The target is a hemerythrin-like domain-containing protein from Actinomycetes.

Target sequence: MSTVDDITALILDDHAAFRRGFARLDDARDEQELLAIWEALALHLDIHAEAEEAILYPHLVKHGDDGEDETADAIGDHNKIRDAIAESKLHPVGSKPWWEAVGTARKENSEHLAEEEDEALPDFRRHASFDLRAELGQRWLTFYGEHKNGRDLPFRDKDPQGYVADHR

Starting nanobody sequence: EVQLVESGGGVVQPGRSLRLSCAASGFPLGMFSMHWVRQAPGKGLEWIGNIHLFYPPDYNPSLKSLVTISRDDSTNTLYLQMNSLRAEDTAIYYCARGPVAGGRGVLAYWGKGTLVTVSS

Here is the predicted structure of the unmutated complex.
């Protein structure tokens, strides 16, 4: 049997789910479907960002070749995504301004995923043993179990340079 | 160790309903994409649908009106409710764990299956 869930595999799985979730919005037939899919996707995006900030990025900052710059950029990207999700909640589902906010989240997320997959994740892999990747994978699963409904997470913007300084 | 154990199969008359269970151990079931797949005698695998922590269930369009996938996180159990059963629904039914991301990607962990026979 496969033995252990690697944090990098869990992150890539989430990235695939985000791409699929946005595609499901394209195919939604009515406002009820739009709301159901978007609420799920938005919560998933927010929890994913918090999990990366709690579990992956501290190790990247300390050990990555370009970890501080990669992390500062990622925090900025997460802020843009969180802000777009918050903006979507101010508008009727399916309205023009709702779609503009969802579109912003989609664009910022797509750019963020590409940078993370091409730069931050390879950098993390160069410095992380398989044992560490498995340990962080278990922390990831625990984090998701503890926070799956999102009620105990603030989903607030973070200062990228302050975050990096705090985790140096 | 990841384990999946299906149950609830058997002989059932056409037109009746049946609920299958999949008991999961070694992982929190709700954190992964969980799938139902079936294989009729002499046929290939047919995906039924999945359920994930955040997203609504997604179903094979040809089966969508006949099946419902649900889970109970407190017992770590996945369910498949099948209605208006027909002879062509005779198959071995498997549950499988997919990636956290969901979808029909690699299904690395499978149960042994439970046989459903729809017969008069």

All structures here are computed models of the target with its binder, and all binding outcomes are predictions, not measurements.

## Mutant 1

The binder substitutions H52Q in CDR2 and G102M in CDR3 are evaluated together, and the prediction is strongly favorable. Residue 52 merely trades a glancing contact with target H44 for one with A17, and residue 102 has no steady partner before or after. Elsewhere, binder P99 leaves target D13, while binder D58 gains a salt bridge to target R24, so the benefit may be indirect. This mutant becomes the template, the design on which further substitutions are made.

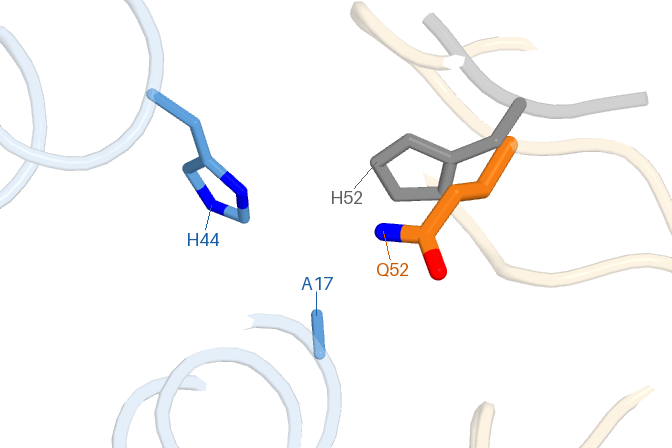
H52Q near target A17 and H44, with the old side chain gray, the new one orange and target residues blue. These views use one predicted model apiece and draw its polar contacts as dashes; a bond that most other predictions lack is treated as absent in the text.

## Mutant 2

P28N and F32Y in CDR1, with Y55E in CDR2, seem to hurt predicted binding greatly. In the template, P28 has no steady partner, F32 rests on target D5 and L141, and Y55 lies against target A40, L41 and H44, hydrogen-bonding to the histidine. The mutant cannot be placed reliably. A carboxylate probably suits this largely nonpolar helical patch poorly.

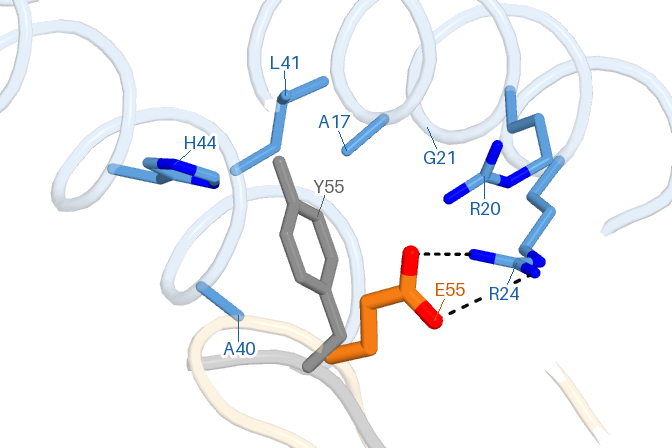
Y55E with target A17, R24, A40, L41 and H44.

## Mutant 3

For F32M with P56E, the predicted verdict is a severely impaired binder. Residue 32 moves from target D5 and L141 to L10, and binder P99 regains target D13. The likelier damage is at target R24, which loses backbone hydrogen bonds from binder residues 56 and 57 and its salt bridge with binder D58. Proline may hold CDR2 in the shape these bonds need.

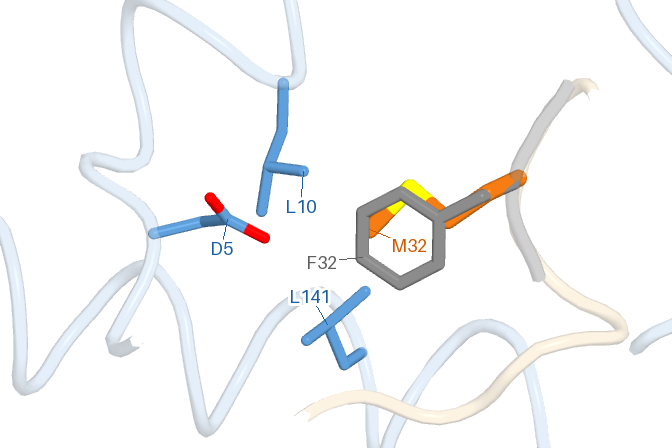
F32M with target D5, L10 and L141.

## Mutant 4

If Y55F and D58Q go ahead, the template is expected to remain much the better binder. Phenylalanine lacks the hydroxyl available for bonding to target H44, and glutamine lacks the charge that pairs with target R20 and R24. No dependable complex emerges, and either loss could be responsible.

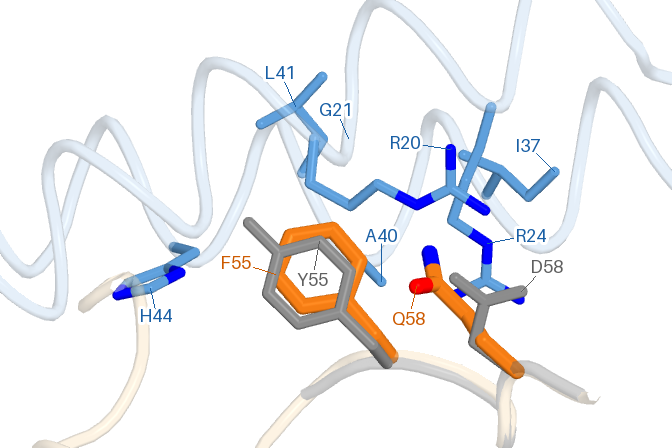
Y55F and D58Q laid onto the template's pose, near target R20, R24 and H44.

## Mutant 5

F54Y, P56A and V100I are assessed together, and the computed call is strongly unfavorable. The template's F54 nestles among target A40, L43, H44, I47, Y144 and K148, its P56 backbone bonds to target R24, and its V100 meets target A17 and R20. An added hydroxyl or a looser loop might disturb this fit, but the mutant's position is too uncertain to tell.

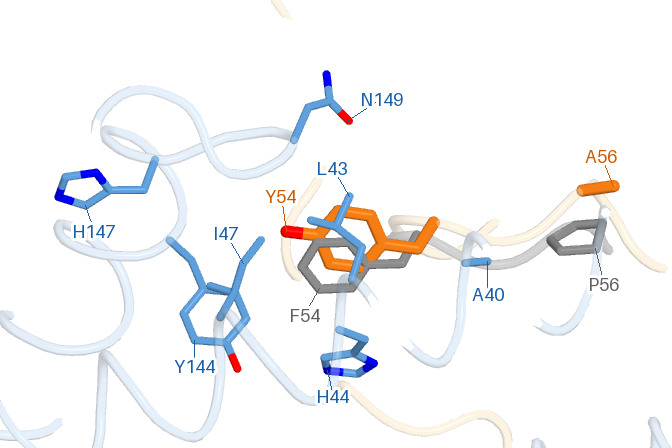
F54Y and P56A with target A40, L43, H44, I47 and Y144.

## Mutant 6

The combination of M31D, Y55A and D58R appears to do great harm to modelled binding. It puts a charge where methionine lies against target Y144 and G145, removes the ring beside target H44, and sets a positive side chain opposite target R20 and R24. Each is a plausible liability, and no convincing binding geometry results.

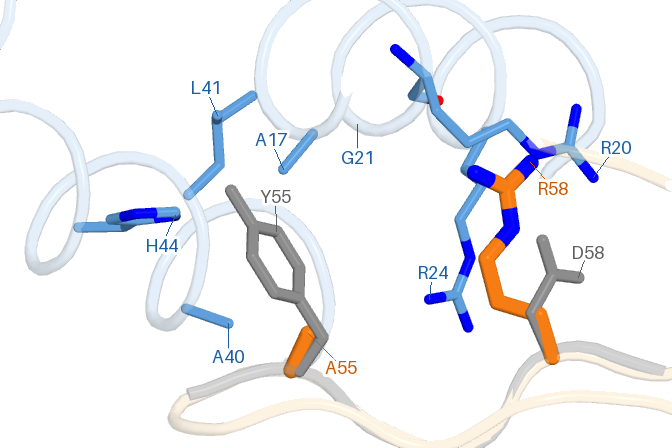
Y55A and D58R laid onto the template's pose, near target R20, R24, A40 and H44.

## Mutant 7

On L53F with Y55L, the computed verdict is a far weaker binder. The template's L53 leans on target K148, and phenylalanine adds bulk there. Leucine at 55 stays hydrophobic but cannot reproduce the side-chain hydrogen bond to target H44. The complex is poorly defined, which hints that hydrophobicity alone is not enough at 55.

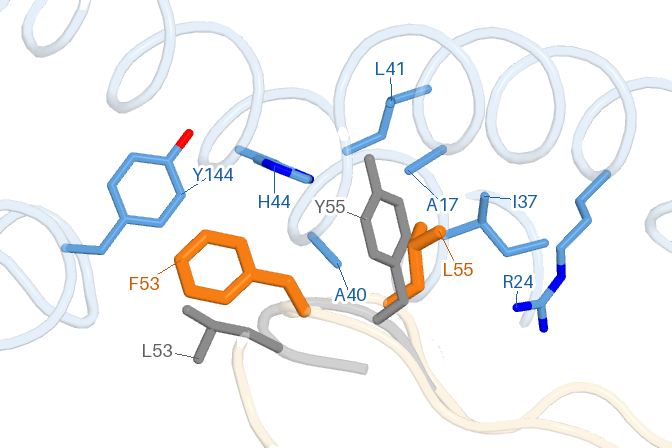
Y55L and L53F with target A40, L41, H44 and Y144.

## Mutant 8

With P57A and D58A in place, predicted binding falls far short of the template's. The backbone bond from residue 57 to target R24 disappears, as do the salt bridges from residue 58 to target R20 and R24. The binder shifts, bringing its V100 onto target D13 but parting its F32 from target D5 and its K64 from target E33. This stretch of CDR2 appears to act as an anchor.

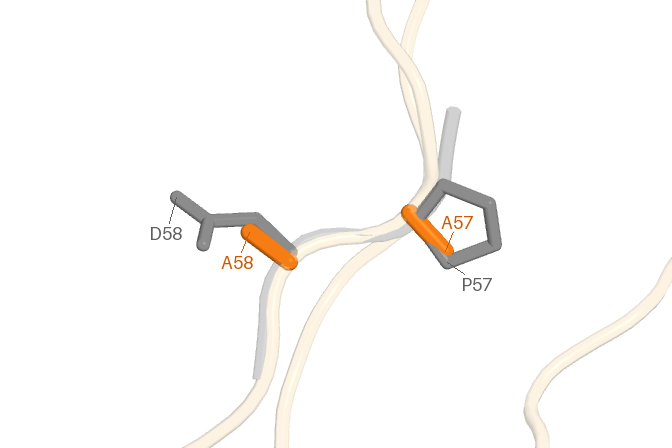
D58A and P57A, with the template laid onto the new pose and no target residue close enough to draw.

## Mutant 9

F32I and F54V are evaluated as a pair, and the prediction is unfavorable. Binder I32 keeps target L141 but loses D5, and binder V54 retains only target A40 from the phenylalanine's broad site. Binder L53 moves from target K148 to H44, while binder M31 and P56 pick up target K148 and A36, respectively. These adjustments apparently fail to repay the lost packing.

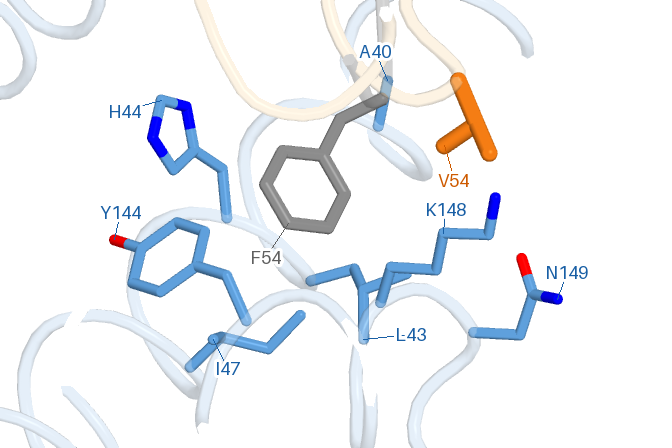
F54V with target A40, L43, H44, I47, Y144 and K148.

## Mutant 10

P56E with P57W seems to hurt badly in the prediction. Both prolines bond to target R24 through their backbones. In their place, E56 forms salt bridges to target R20 and R24, W57 finds no steady partner, and the binder sits differently. Pairing with the arginines evidently does not suffice in this new orientation.

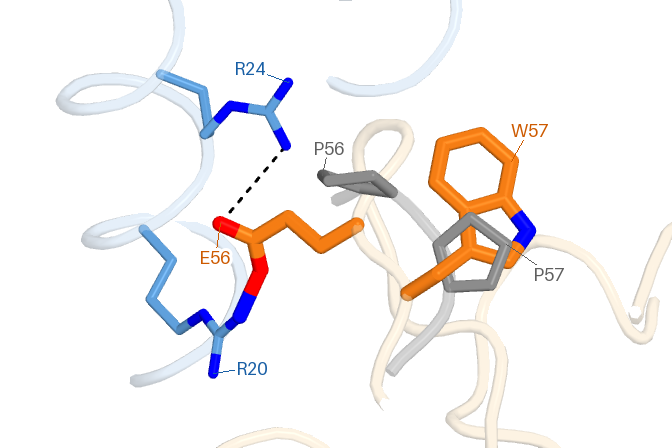
P56E and P57W near target R20 and R24, with the template laid onto the new pose.

## Mutant 11

For M31L in CDR1 with R104D in CDR3, the predicted verdict is an improved binder. Residue 31 moves from target Y144 and G145 to L141, a natural nonpolar partner for leucine. Residue 104 makes no lasting contact with either charge, so the contacts leave its contribution unexplained. Both substitutions join the template.

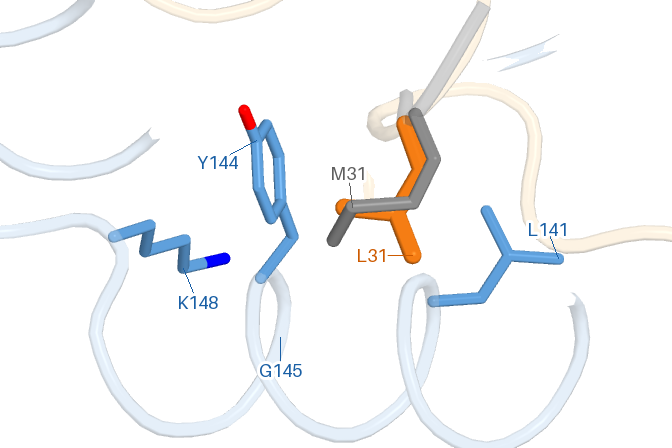
M31L with target L141, Y144, G145 and K148.

## Mutant 12

If F32V, F54I and P99Y go ahead, the template is predicted to be outperformed. Where binder P99 only grazes target D13, tyrosine bonds to it through the backbone and spreads across target D13, A16 and A17. The other two sites give up packing: binder V32 loses target V4 and only brushes L10 and L141, and binder I54 keeps just target A40. Binder L53 exchanges target K148 for H44 and Y144, and binder V2 meets target V4.

Since similar trimming at 32 and 54 is unfavorable in mutant 9, Y99 is a plausible source of the gain, though no mutant isolates it. All three substitutions enter the template.

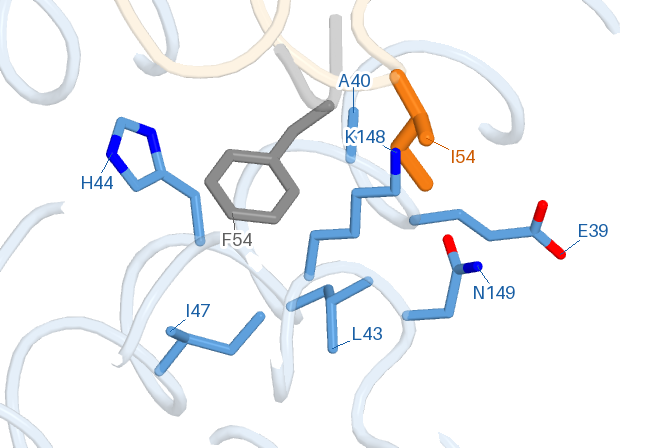
F54I with target A40, L43, H44, I47 and K148.

## Mutant 13

Y55E and Y99G are tested together, and the computed call is strongly unfavorable. One removes the ring lying on target A40, L41 and H44, the other the ring covering target D13, A16 and A17. No reliable arrangement is found, consistent with a loss of aromatic packing on both helical patches.

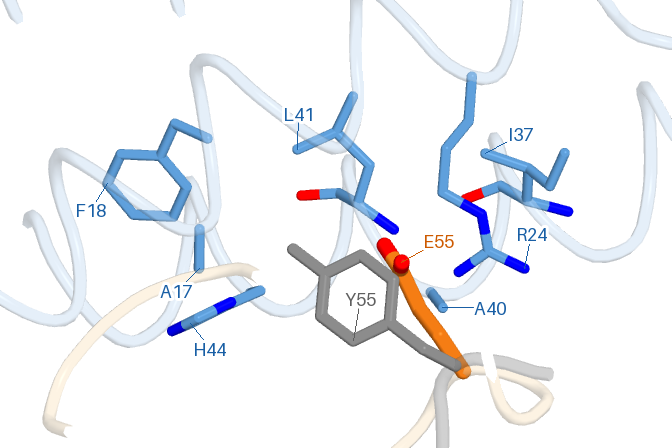
Y55E laid onto the template's pose, near target I37, A40, L41 and H44.

## Mutant 14

S33T, I54P and V106A together appear to weaken predicted binding sharply. In the template, S33 hydrogen-bonds to target D13, I54 touches target A40, and V106 has no steady contact. An extra methyl could crowd the bond, or proline could distort CDR2, but the mutant's uncertain placement leaves the cause open.

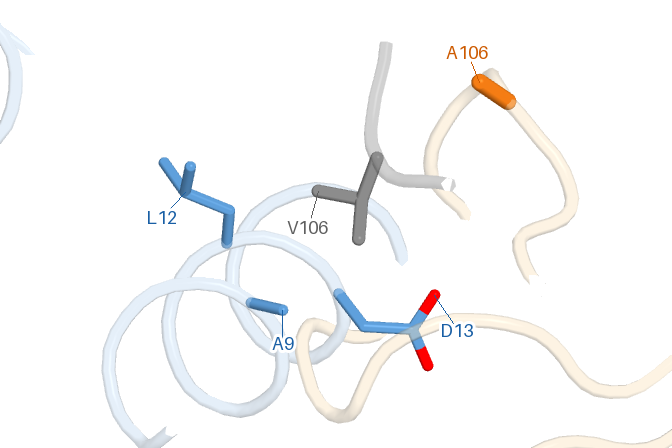
V106A laid onto the template's pose, near target A9, L12 and D13.

## Mutant 15

On Y55W, G98Y and Y109F, the predicted verdict is an impaired binder. Tryptophan keeps the contacts of binder Y55, including the hydrogen bond to target H44, and adds target A17 and G21. Binder D73 gains a salt bridge to target K148, although binder R71 brings a like charge close.

The cost may lie in CDR3. Residue 98 still only skims target D13, and F109 stays against target V4 but loses the hydrogen bond to its backbone. Binder Y99 gives up its bond to target D13 and trades target A16 for A9, and framework V2 also leaves target V4.

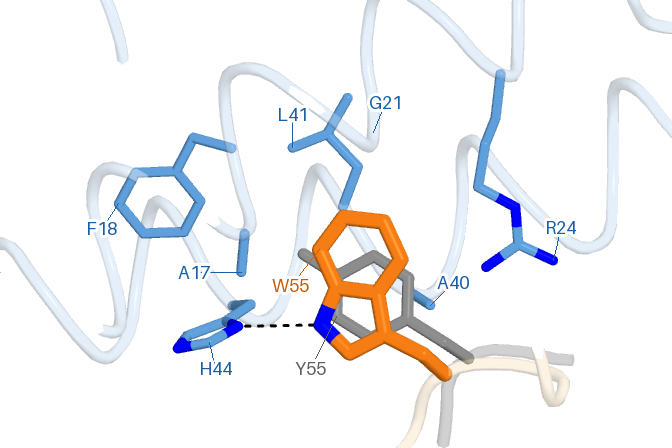
Y55W with target A17, G21, A40, L41 and H44.

## Mutant 16

If Q52S and Y55N are made, the template is expected to bind far better than the mutant. Binder Q52 lies only at the fringe of target D14, A17 and H44, so losing Y55 is the likelier reason that no clear binding mode appears. Asparagine can form hydrogen bonds but lacks the ring's reach and surface.

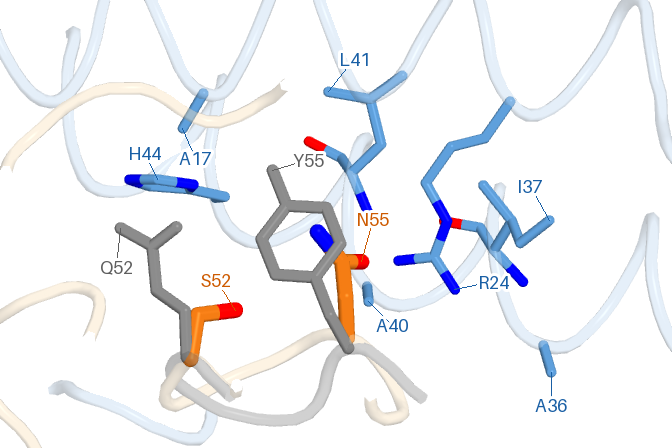
Y55N and Q52S laid onto the template's pose, near target A17, A40, L41 and H44.

## Mutant 17

L53F and D58A are evaluated together, and the prediction is strongly unfavorable. Phenylalanine adds target I47 and K148 to the leucine's contacts with target H44 and Y144, but alanine forfeits the salt bridges to target R20 and R24. The binder shifts, its P56 leaving target I37 and its Y99 leaving target A16 and A17. Wider packing seems a poor exchange for the charge pairing.

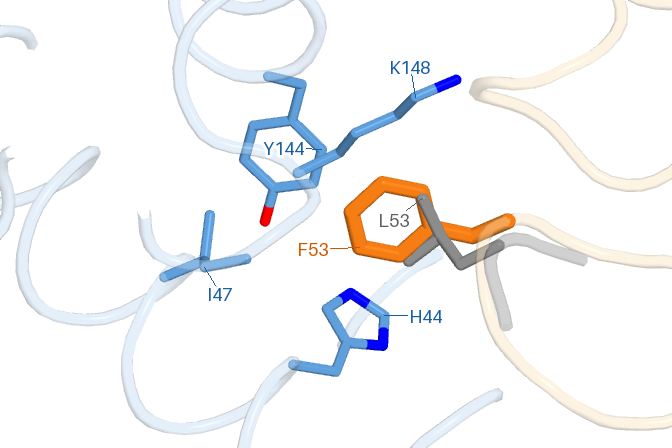
L53F with target H44, I47, Y144 and K148.

## What the target asks of a binder

The best design is mutant 12, which carries M31L, F32V, H52Q, F54I, P99Y, G102M and R104D. Its interface is modelled with confidence, and it is predicted to bind far better than the starting nanobody.

Final sequence: EVQLVESGGGVVQPGRSLRLSCAASGFPLGLVSMHWVRQAPGKGLEWIGNIQLIYPPDYNPSLKSLVTISRDDSTNTLYLQMNSLRAEDTAIYYCARGYVAMGDGVLAYWGKGTLVTVSS

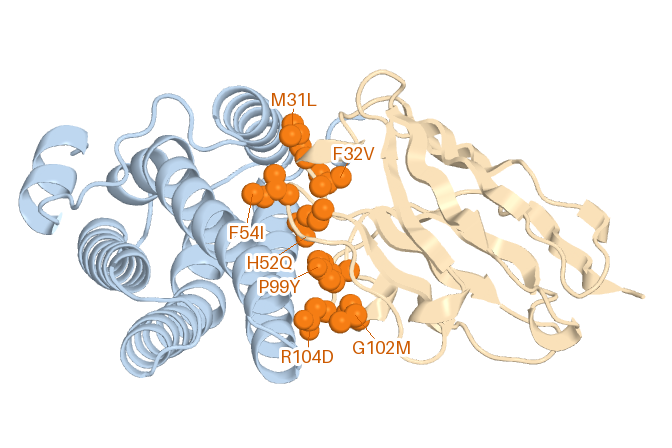
The final complex, with the target pale blue, the binder pale orange and side chains that differ from the start as orange spheres.

The predictions favor an interface built around CDR2. Binder position 55 suits an aromatic ring that can hydrogen-bond to target H44: of the residues tried, only tyrosine and tryptophan appear in well-defined complexes. The binder's P56 and P57 present backbone groups to target R24, and its acidic D58 pairs with target R20 and R24. Nonpolar side chains at binder 31, 53 and 54 cover the surface around target A40, H44 and Y144, and neither 32 nor 54 has to be aromatic in the final setting.

Elsewhere, the favored design holds target D13 with a small hydroxyl side chain at binder 33 and a tyrosine at binder 99. Binder R97 pairs with target D5, and binder Y109 bonds to the backbone of target V4.

The predictions disfavor small, aliphatic or charged residues at 55, replacement of either CDR2 proline, and loss of the negative charge at 58, even when new contacts form elsewhere. Because every mutant combines substitutions, each of these preferences remains an inference.